# Antibody Fv replacements against the BRCT domain of Idiomarina loihiensis DNA ligase

The starting design is an antibody Fv set against a helix and the neighbouring loops of this BRCT domain. Every structure and effect here is computed, and none has been checked by experiment.

Target: VQSDRLSGNTYVITGTLSTMTRDEAKSALEALGAKVASSVSKKTTALVAGENAGSKLTKAQSLGLDILDENALAELLSD

Starting Fv: VH: QVQLVESGPGRVKPSQTLSLTCTVSGDSITSIGLNWNWIRQPAGKELEWIGRIDSIETAYYNPSLKSRVTISVDRSKNEFSLTLNSVTAADTAVYFCGRNRRYPPGEYWGQGTLVTVSS VL: AIQMTQSPSTLSASVGDRVTITCRASQDVEGLLAWYQQKPGKAPKLLIYDADTLRSGVPTRFSGSGSGTEFTLTISSLQPDDFASYYCQQLMIPSTFGRGTKVEIK

A model of the two together, with the target as the first chain:
Amino acid sequence: VQSDRLSGNTYVITGTLSTMTRDEAKSALEALGAKVASSVSKKTTALVAGENAGSKLTKAQSLGLDILDENALAELLSD
Amino acid sequence: QVQLVESGPGRVKPSQTLSLTCTVSGDSITSIGLNWNWIRQPAGKELEWIGRIDSIETAYYNPSLKSRVTISVDRSKNEFSLTLNSVTAADTAVYFCGRNRRYPPGEYWGQGTLVTVSS
Amino acid sequence: AIQMTQSPSTLSASVGDRVTITCRASQDVEGLLAWYQQKPGKAPKLLIYDADTLRSGVPTRFSGSGSGTEFTLTISSLQPDDFASYYCQQLMIPSTFGRGTKVEIK
């Protein structure tokens, strides 16, 4: 863990990212103190959605969760 | 402490556009996990959710209002806004802005501002 | 959109009474249900979130229960400060409120 900046936050990653792998995105978020979960719940802070995001995107939208595209993820990680 | 304050005209003529602004202090409008809501309540009537905007500026609207409503963010002023087109007397209500957090749950409301639609 | 049917519309009660208000959702809301108290001229105040979790600072005489589509707000012993209107809200998108319950002095 490199920072606590995202401590207390939980993310789910779905779909295919173009500039990094899901494992790289997971590692980057965890380095900032976040948790990365495999399934969407009401406790999820945001869903990171790449191309061809499936049922996890539908679930996240119905729960009203924040949806981050790859640009938003990059912005989150750089801060 | 988080504070939300609604501002805008108290009266709007029929067929014109209602515009309101919510000024946010004690929090950043861009914080991940926070959602910024507009809710209204006609006098003596039920609360109605108008819509919300999230930290990446994705907006969701009540289907009954969707054709007339826009919610937007001004990051530089730490504000979010409501625009409702083509108003009628049925749009007369107290308008509240609000902040919601999904996890951990938390909620703040402004005090509300009355908007009257009349000639 | 998910419709919320709240009952009763009006409830007359005395100080000390146990008060029960119900909301039924037209479909499963995943426990994303909040209860609010509103007094005239004021913004609603959050009492209960996630169906059954009491907000910090809210008196323990308030409790929430339910899951799926049926939810209940209970005031175990009504106090003078509790005469107000109460609303449920489901927080899936698009969000909807119940029509409210006015709790009046008997």

Numbering is sequential along each chain. H: and L: mark the binder's heavy and light chains, and unprefixed residues are the target's.

The heavy chain follows the loop from Gly64 to Leu68, where H:Ile32 lies against Leu68, the H:Gly33 backbone hydrogen-bonds to Asp66, and H:Asp54 sits near that same acid. H:Arg102 and H:Tyr103 reach Lys42 and Lys43. At the helix, L:Glu30 pairs with Lys59, and L:Ile93 and Ser62 bond backbone to backbone. This design is the first baseline, and any mutant predicted to improve on the baseline takes its place.

## H:Arg52Tyr + L:Leu32Asp

With these replacements, the binder may well bind less avidly, by prediction. Originally H:Arg52 hydrogen-bonds to the Gly64 backbone and L:Leu32 rests against Lys42 and Leu63. The mutant has no reliable pose, and either change could be responsible.

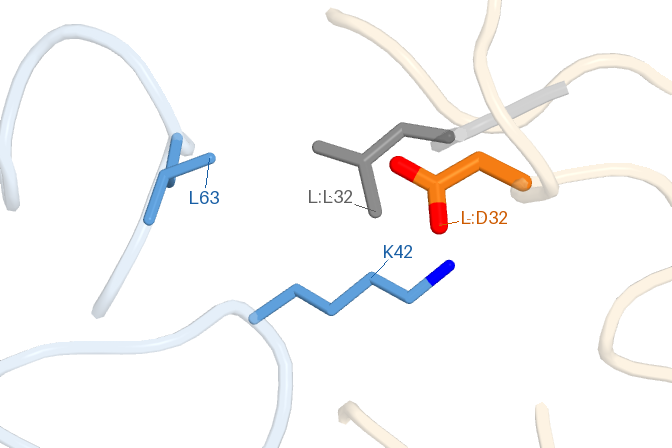
L:Leu32Asp beside Lys42 and Leu63, with the old side chain gray, the new one orange and target residues blue. In every panel, a dashed line is a polar contact in that particular model; the text counts only contacts that most of the models share.

## H:Tyr103Pro

The predicted effect is to leave binding about as it is. Proline gives up the CDR-H3 tyrosine's contact with Lys43, and the L:Glu30 salt bridge to Lys59 also goes. Neither seems essential, but the baseline stays.

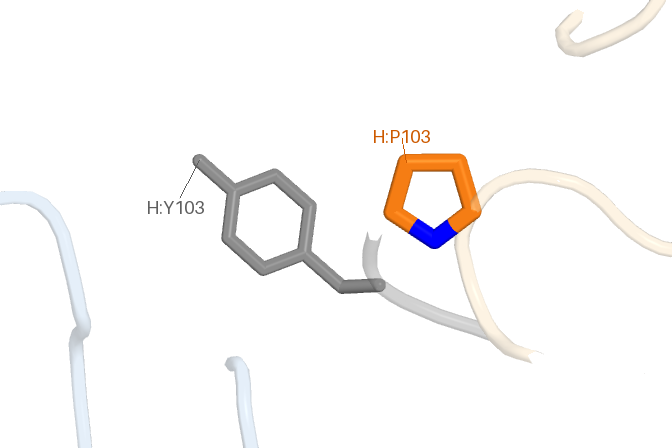
H:Tyr103Pro, with the old binder laid onto the new pose and no target residue close enough to draw.

## H:Arg102Glu + L:Asp50Glu

If these replacements are made, binding is expected to worsen. H:Arg102 touches Lys42 and Leu65 and bonds to the Leu63 backbone, while L:Asp50 has no consistent contact. Glutamate cannot donate that hydrogen bond, though the mutant's placement is too uncertain to confirm a cause.

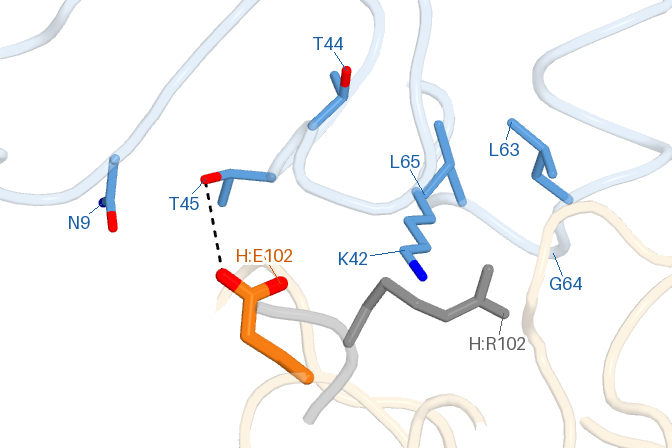
H:Arg102Glu among target residues including Lys42, Leu63 and Leu65.

## H:Leu34Asn

Against the baseline, this mutant is predicted to be worse. The CDR-H1 leucine only grazes Asp66, yet asparagine leaves no dependable pose. Contacts do not explain this; the leucine may support its own loop.

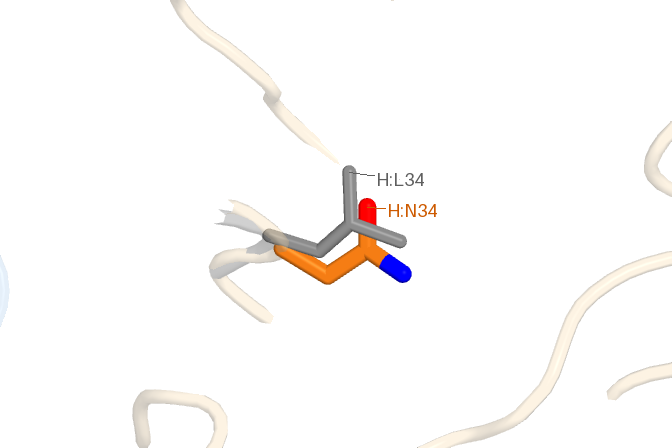
H:Leu34Asn laid onto the earlier design's pose, with no target residue near enough to show.

## H:Asp54Glu + H:Arg102Leu

With this pair, predicted binding stays much as before. H:Glu54 keeps a negative charge near Asp66. H:Leu102 retains the Lys42 contact but loses arginine's hydrogen bond and its contact with Leu65, and L:Leu32 leaves Leu63. Neither replacement is kept from this mutant.

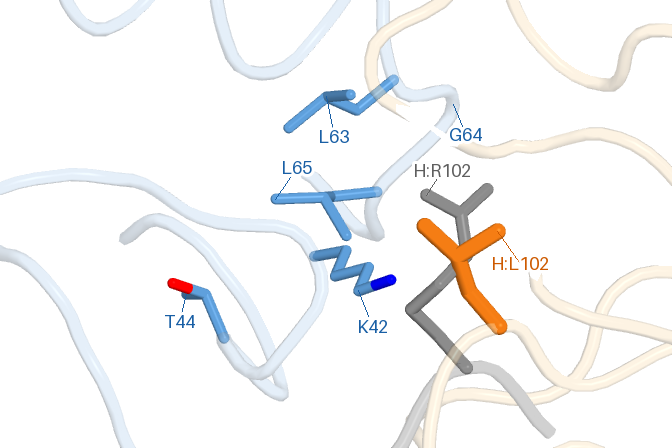
H:Arg102Leu with Lys42, Thr44 and Leu63 to Leu65.

## H:Arg102Leu

On its own, this replacement is predicted to strengthen binding, and it enters the baseline. Leucine trades arginine's contacts for a nonpolar one with Leu63, which L:Leu32 releases, while H:Ile32 gains Thr45, Ala46 and Asp66. An uncharged, hydrophobic side chain plausibly suits a site between Leu63 and the positive Lys42. By comparison, H:Asp54Glu appears to cancel this gain in the previous mutant.

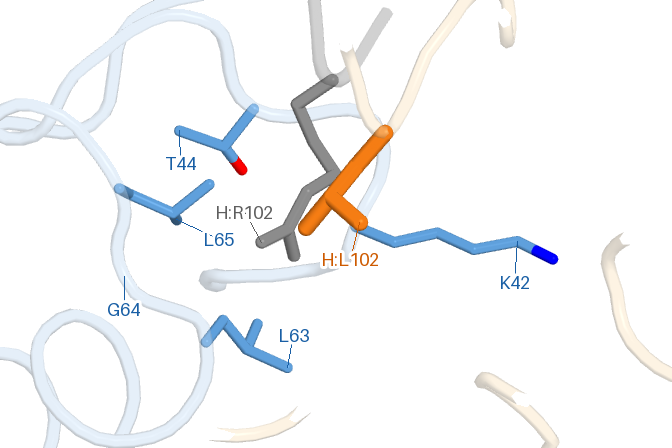
H:Arg102Leu alone, near Lys42, Leu63 and Leu65.

## H:Tyr60Leu + L:Leu32Gly

If both are made, the binder is expected to bind worse. H:Tyr60 lies against Gly64 and L:Leu32 against Lys42, but their smaller successors scarcely reach the target. H:Ile32 also loses its new contacts. Reduced surface contact is a likely cause, though the two replacements cannot be separated.

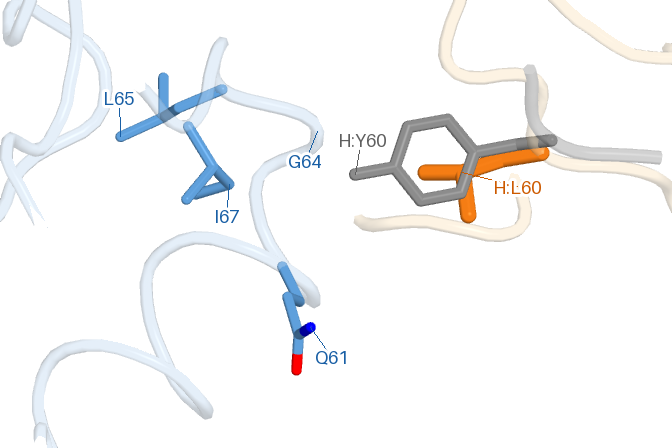
H:Tyr60Leu near Gln61, Gly64, Leu65 and Ile67.

## H:Leu102Gln + L:Leu32Phe + L:Ile93Val

This mutant is predicted to fall below the baseline. Polar H:Gln102 touches Leu65 instead of Leu63, while L:Phe32 adds Leu63 to its Lys42 contact. L:Val93 keeps the backbone bond to Ser62 but no longer nestles against it, and H:Ile32 loses Ala46. No single replacement can be blamed.

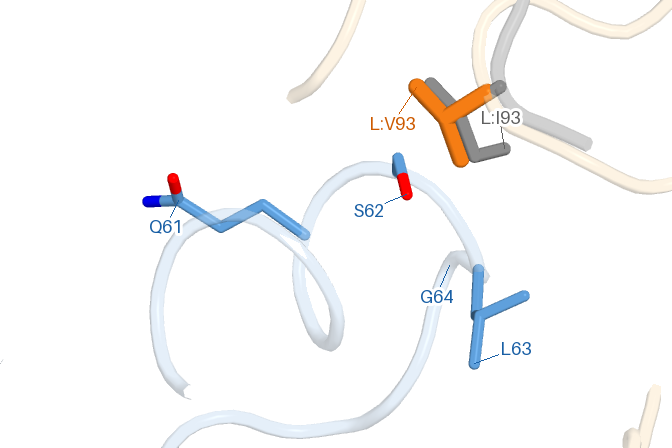
L:Ile93Val beside Gln61, Ser62, Leu63 and Gly64.

## H:Ile56Val + L:Asp50Gly

With these, the binder may well bind about as before, according to the prediction. Valine largely withdraws from Ile67 and Leu68, glycine removes the salt bridge that L:Asp50 makes to Lys42 in this baseline, and H:Ile32 loses Thr45 and Ala46. The contacts do not explain why this costs so little. The baseline is unchanged.

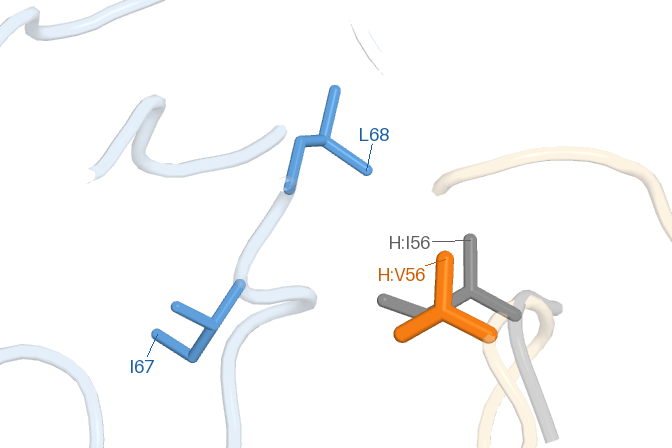
H:Ile56Val next to Ile67 and Leu68.

## L:Leu32Glu

The predicted effect is to weaken binding greatly. The CDR-L1 leucine lies along Lys42, and with glutamate no trustworthy pose emerges. Although an acid might seem a natural partner for lysine, leucine probably suits its hydrocarbon stem better.

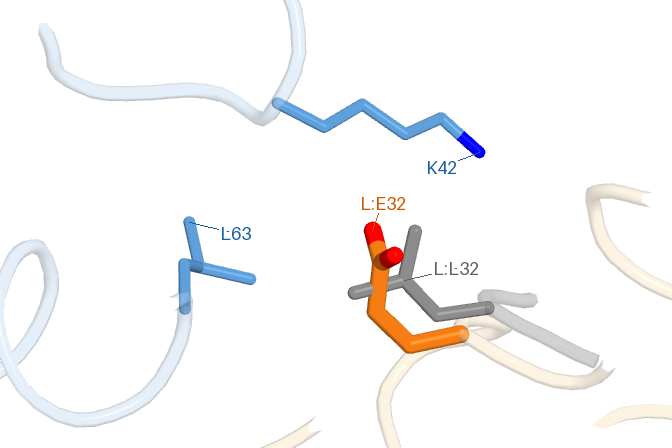
L:Leu32Glu near Lys42 and Leu63.

## H:Ile56Thr

If this replacement is made, binding is expected to improve, so it joins the baseline. The CDR-H2 side chain shifts from Ile67 and Leu68 to Asp66. Similarly sized valine gave no gain in its paired mutant, which suggests that threonine's polarity suits the acid, although no new hydrogen bond is evident.

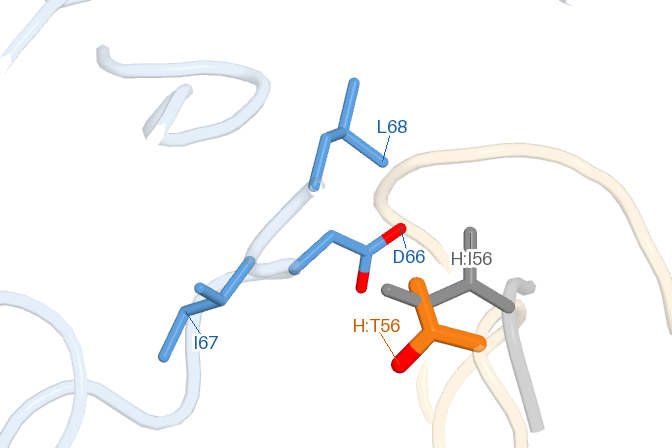
H:Ile56Thr with Asp66, Ile67 and Leu68.

## H:Asp54Ile + H:Tyr60His + H:Leu102Asn

Against the baseline, this mutant is predicted to be far worse. H:Ile54 removes the like charge and still touches Asp66, but H:His60 loses Gly64, and H:Asn102 exchanges Lys42 and Leu63 for Leu65. H:Ile32 and H:Thr56 shed contacts too, while L:Met92 gains Ser62. Any benefit from removing the charge is apparently outweighed.

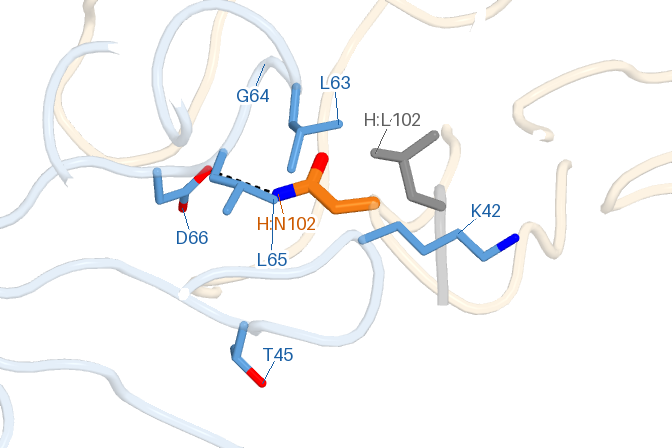
H:Leu102Asn among target residues including Lys42, Leu63 and Leu65.

## H:Asn35Gln + L:Met92Leu

With this pair, the binder is predicted to bind more avidly, and both are carried forward. H:Asn35 only brushes Gly64, whereas the longer glutamine hydrogen-bonds to the backbone of Leu63 and Gly64. L:Leu92 touches Leu63 more lightly than methionine does, and L:Asp50 settles against Lys42. The new bonds are a plausible cause, but neither replacement is tested alone.

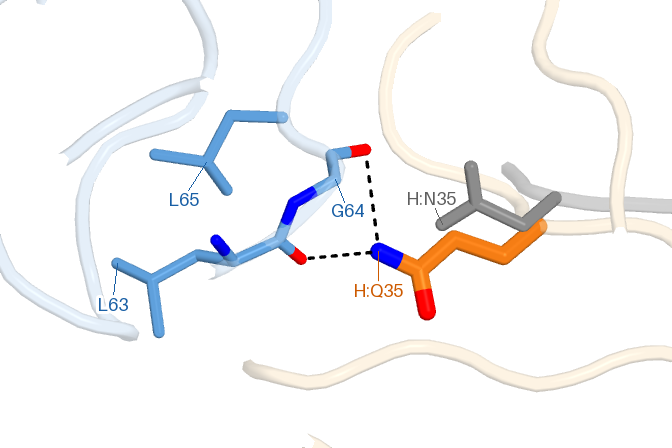
H:Asn35Gln beside Leu63, Gly64 and Leu65.

## H:Ser31Thr + H:Ile32Leu + H:Asp54Asn

The predicted effect is to strengthen binding, and all three enter the baseline. H:Thr31, like serine, makes no lasting contact. H:Leu32 keeps Asp66 and Leu68 but releases Thr45 and Ala46. H:Asn54 removes the like charge near Asp66 and hydrogen-bonds to the Gly64 and Leu65 backbone.

H:Ser55 now bonds to Asp66 through its backbone instead of its side chain, and H:Thr56 does so through both. Relieving repulsion may let CDR-H2 close around the acid, though the credit belongs to the group.

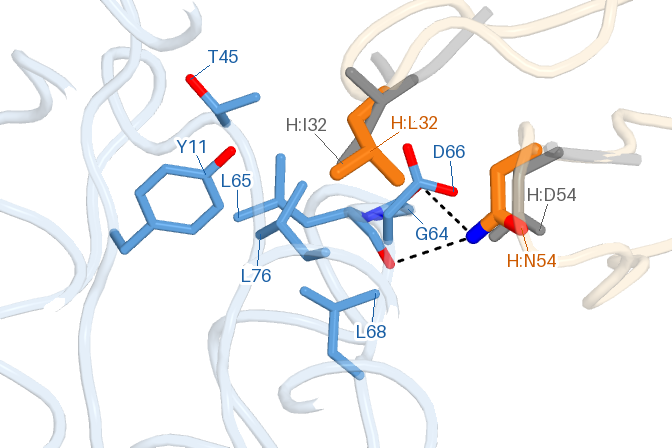
H:Ile32Leu + H:Asp54Asn with target residues including Gly64, Leu65, Asp66 and Leu68.

## H:Leu32Val

If this replacement is made, binding is expected to worsen. Valine touches Thr45 instead of Asp66 and Leu68, and H:Thr56 loses its bond to the Ile67 backbone. New hydrogen bonds from H:Ser55 to Asp66 and from H:Tyr60 to the Leu65 backbone do not compensate. Valine is probably too short to reach Leu68.

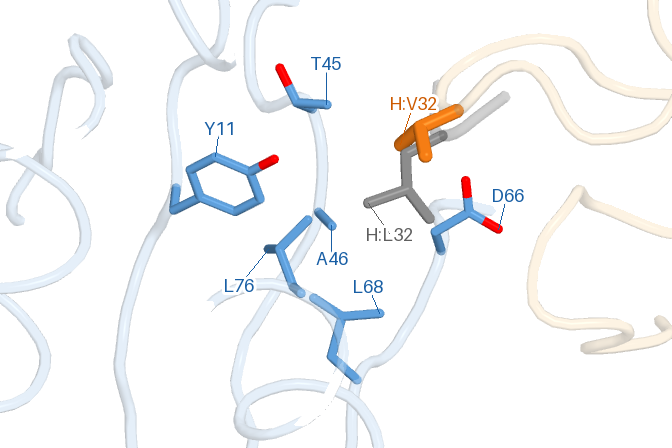
H:Leu32Val near Thr45, Asp66, Leu68 and Leu76.

## L:Arg55Lys + L:Ile93Gln

This mutant is predicted to be roughly equivalent to the baseline, which stays. Neither residue at L:55 engages the target. L:Gln93 preserves isoleucine's contacts with Ser62 and Gly64, including the backbone bond, and H:Tyr60 gains a bond to the Gln61 backbone. Backbone bonding need not depend on a particular side chain, which may explain the tolerance.

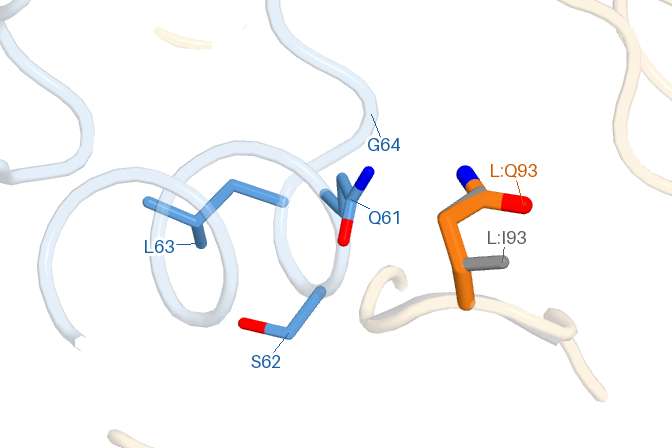
L:Ile93Gln alongside Gln61 to Gly64.

## H:Thr30Ser

With this replacement, predicted binding is essentially unchanged, and threonine is retained. Neither side chain at this CDR-H1 position holds a contact with the target, so the lost methyl group probably matters little.

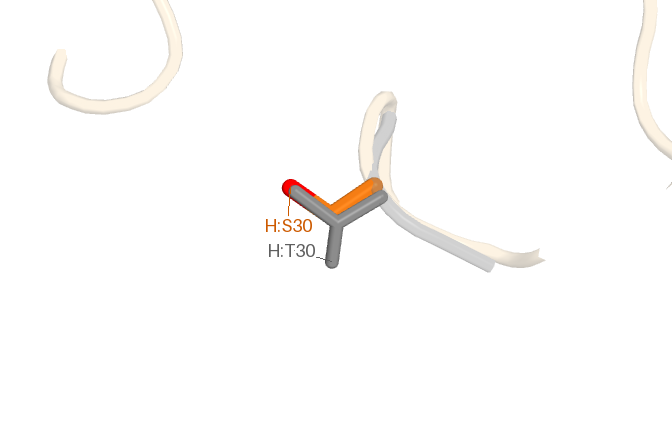
H:Thr30Ser, with no target residue within drawing distance.

## H:Leu32Ile + H:Leu102Arg

The predicted effect of these reversions is to weaken binding greatly. H:Ile32 keeps Asp66 and Leu68, and H:Arg102 keeps Lys42 and Leu63 while regaining its bond to the Leu63 backbone. However, H:Gln35 loses its own bond there. H:Thr56 stops bonding to Asp66, although H:Asn54 and H:Ser55 gain bonds to it. Arginine may compete with glutamine and repel Lys42, consistent with the earlier single replacement, but isoleucine could also contribute.

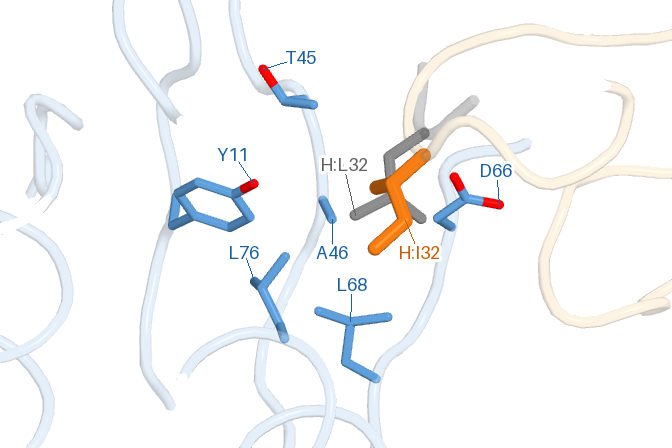
H:Leu32Ile with target residues including Thr45, Asp66 and Leu68.

## The final design

The best design carries H:Ser31Thr + H:Ile32Leu + H:Asn35Gln + H:Asp54Asn + H:Ile56Thr + H:Arg102Leu + L:Met92Leu. It is predicted to bind far better than the start, with a confidently modelled interface.

Final Fv: VH: QVQLVESGPGRVKPSQTLSLTCTVSGDSITTLGLQWNWIRQPAGKELEWIGRINSTETAYYNPSLKSRVTISVDRSKNEFSLTLNSVTAADTAVYFCGRNRLYPPGEYWGQGTLVTVSS VL: AIQMTQSPSTLSASVGDRVTITCRASQDVEGLLAWYQQKPGKAPKLLIYDADTLRSGVPTRFSGSGSGTEFTLTISSLQPDDFASYYCQQLLIPSTFGRGTKVEIK

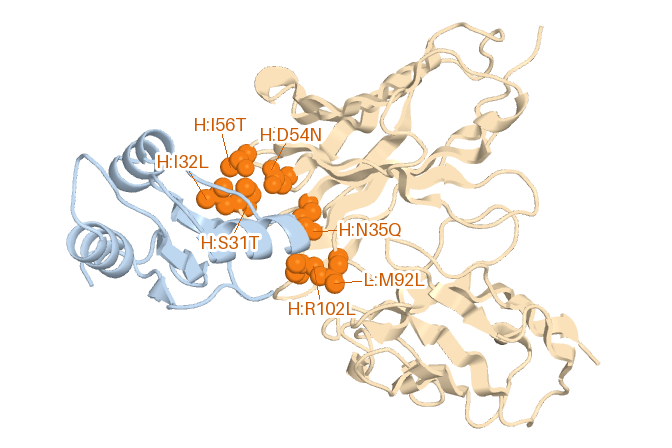
The final complex, with the target pale blue, the binder pale orange and side chains that differ from the start as orange spheres.

## What this target wants from a binder

The predictions favor neutral hydrogen-bonding groups along the target's Leu63 to Ile67 stretch. H:Gln35 and H:Asn54 meet its backbone, while H:Thr56 and the backbones of H:Gly33 and H:Ser55 surround Asp66. Hydrophobic side chains flank this network: leucine at H:102 against Lys42 and Leu63, at L:32 along Lys42, and at H:32 reaching Leu68. H:Tyr60 covers Gln61 and Gly64, and the L:93 backbone holds Ser62.

The predictions disfavor glutamate at L:32, arginine at H:102, valine at H:32 and asparagine at H:34. Combined mutants also argue, less directly, against an acid at H:54, other polar residues at H:102 and smaller side chains at H:60. H:30, H:103 and L:55 appear tolerant of the changes tried, and the salt bridges to Lys42 and Lys59 could each be lost in earlier baselines with little predicted cost.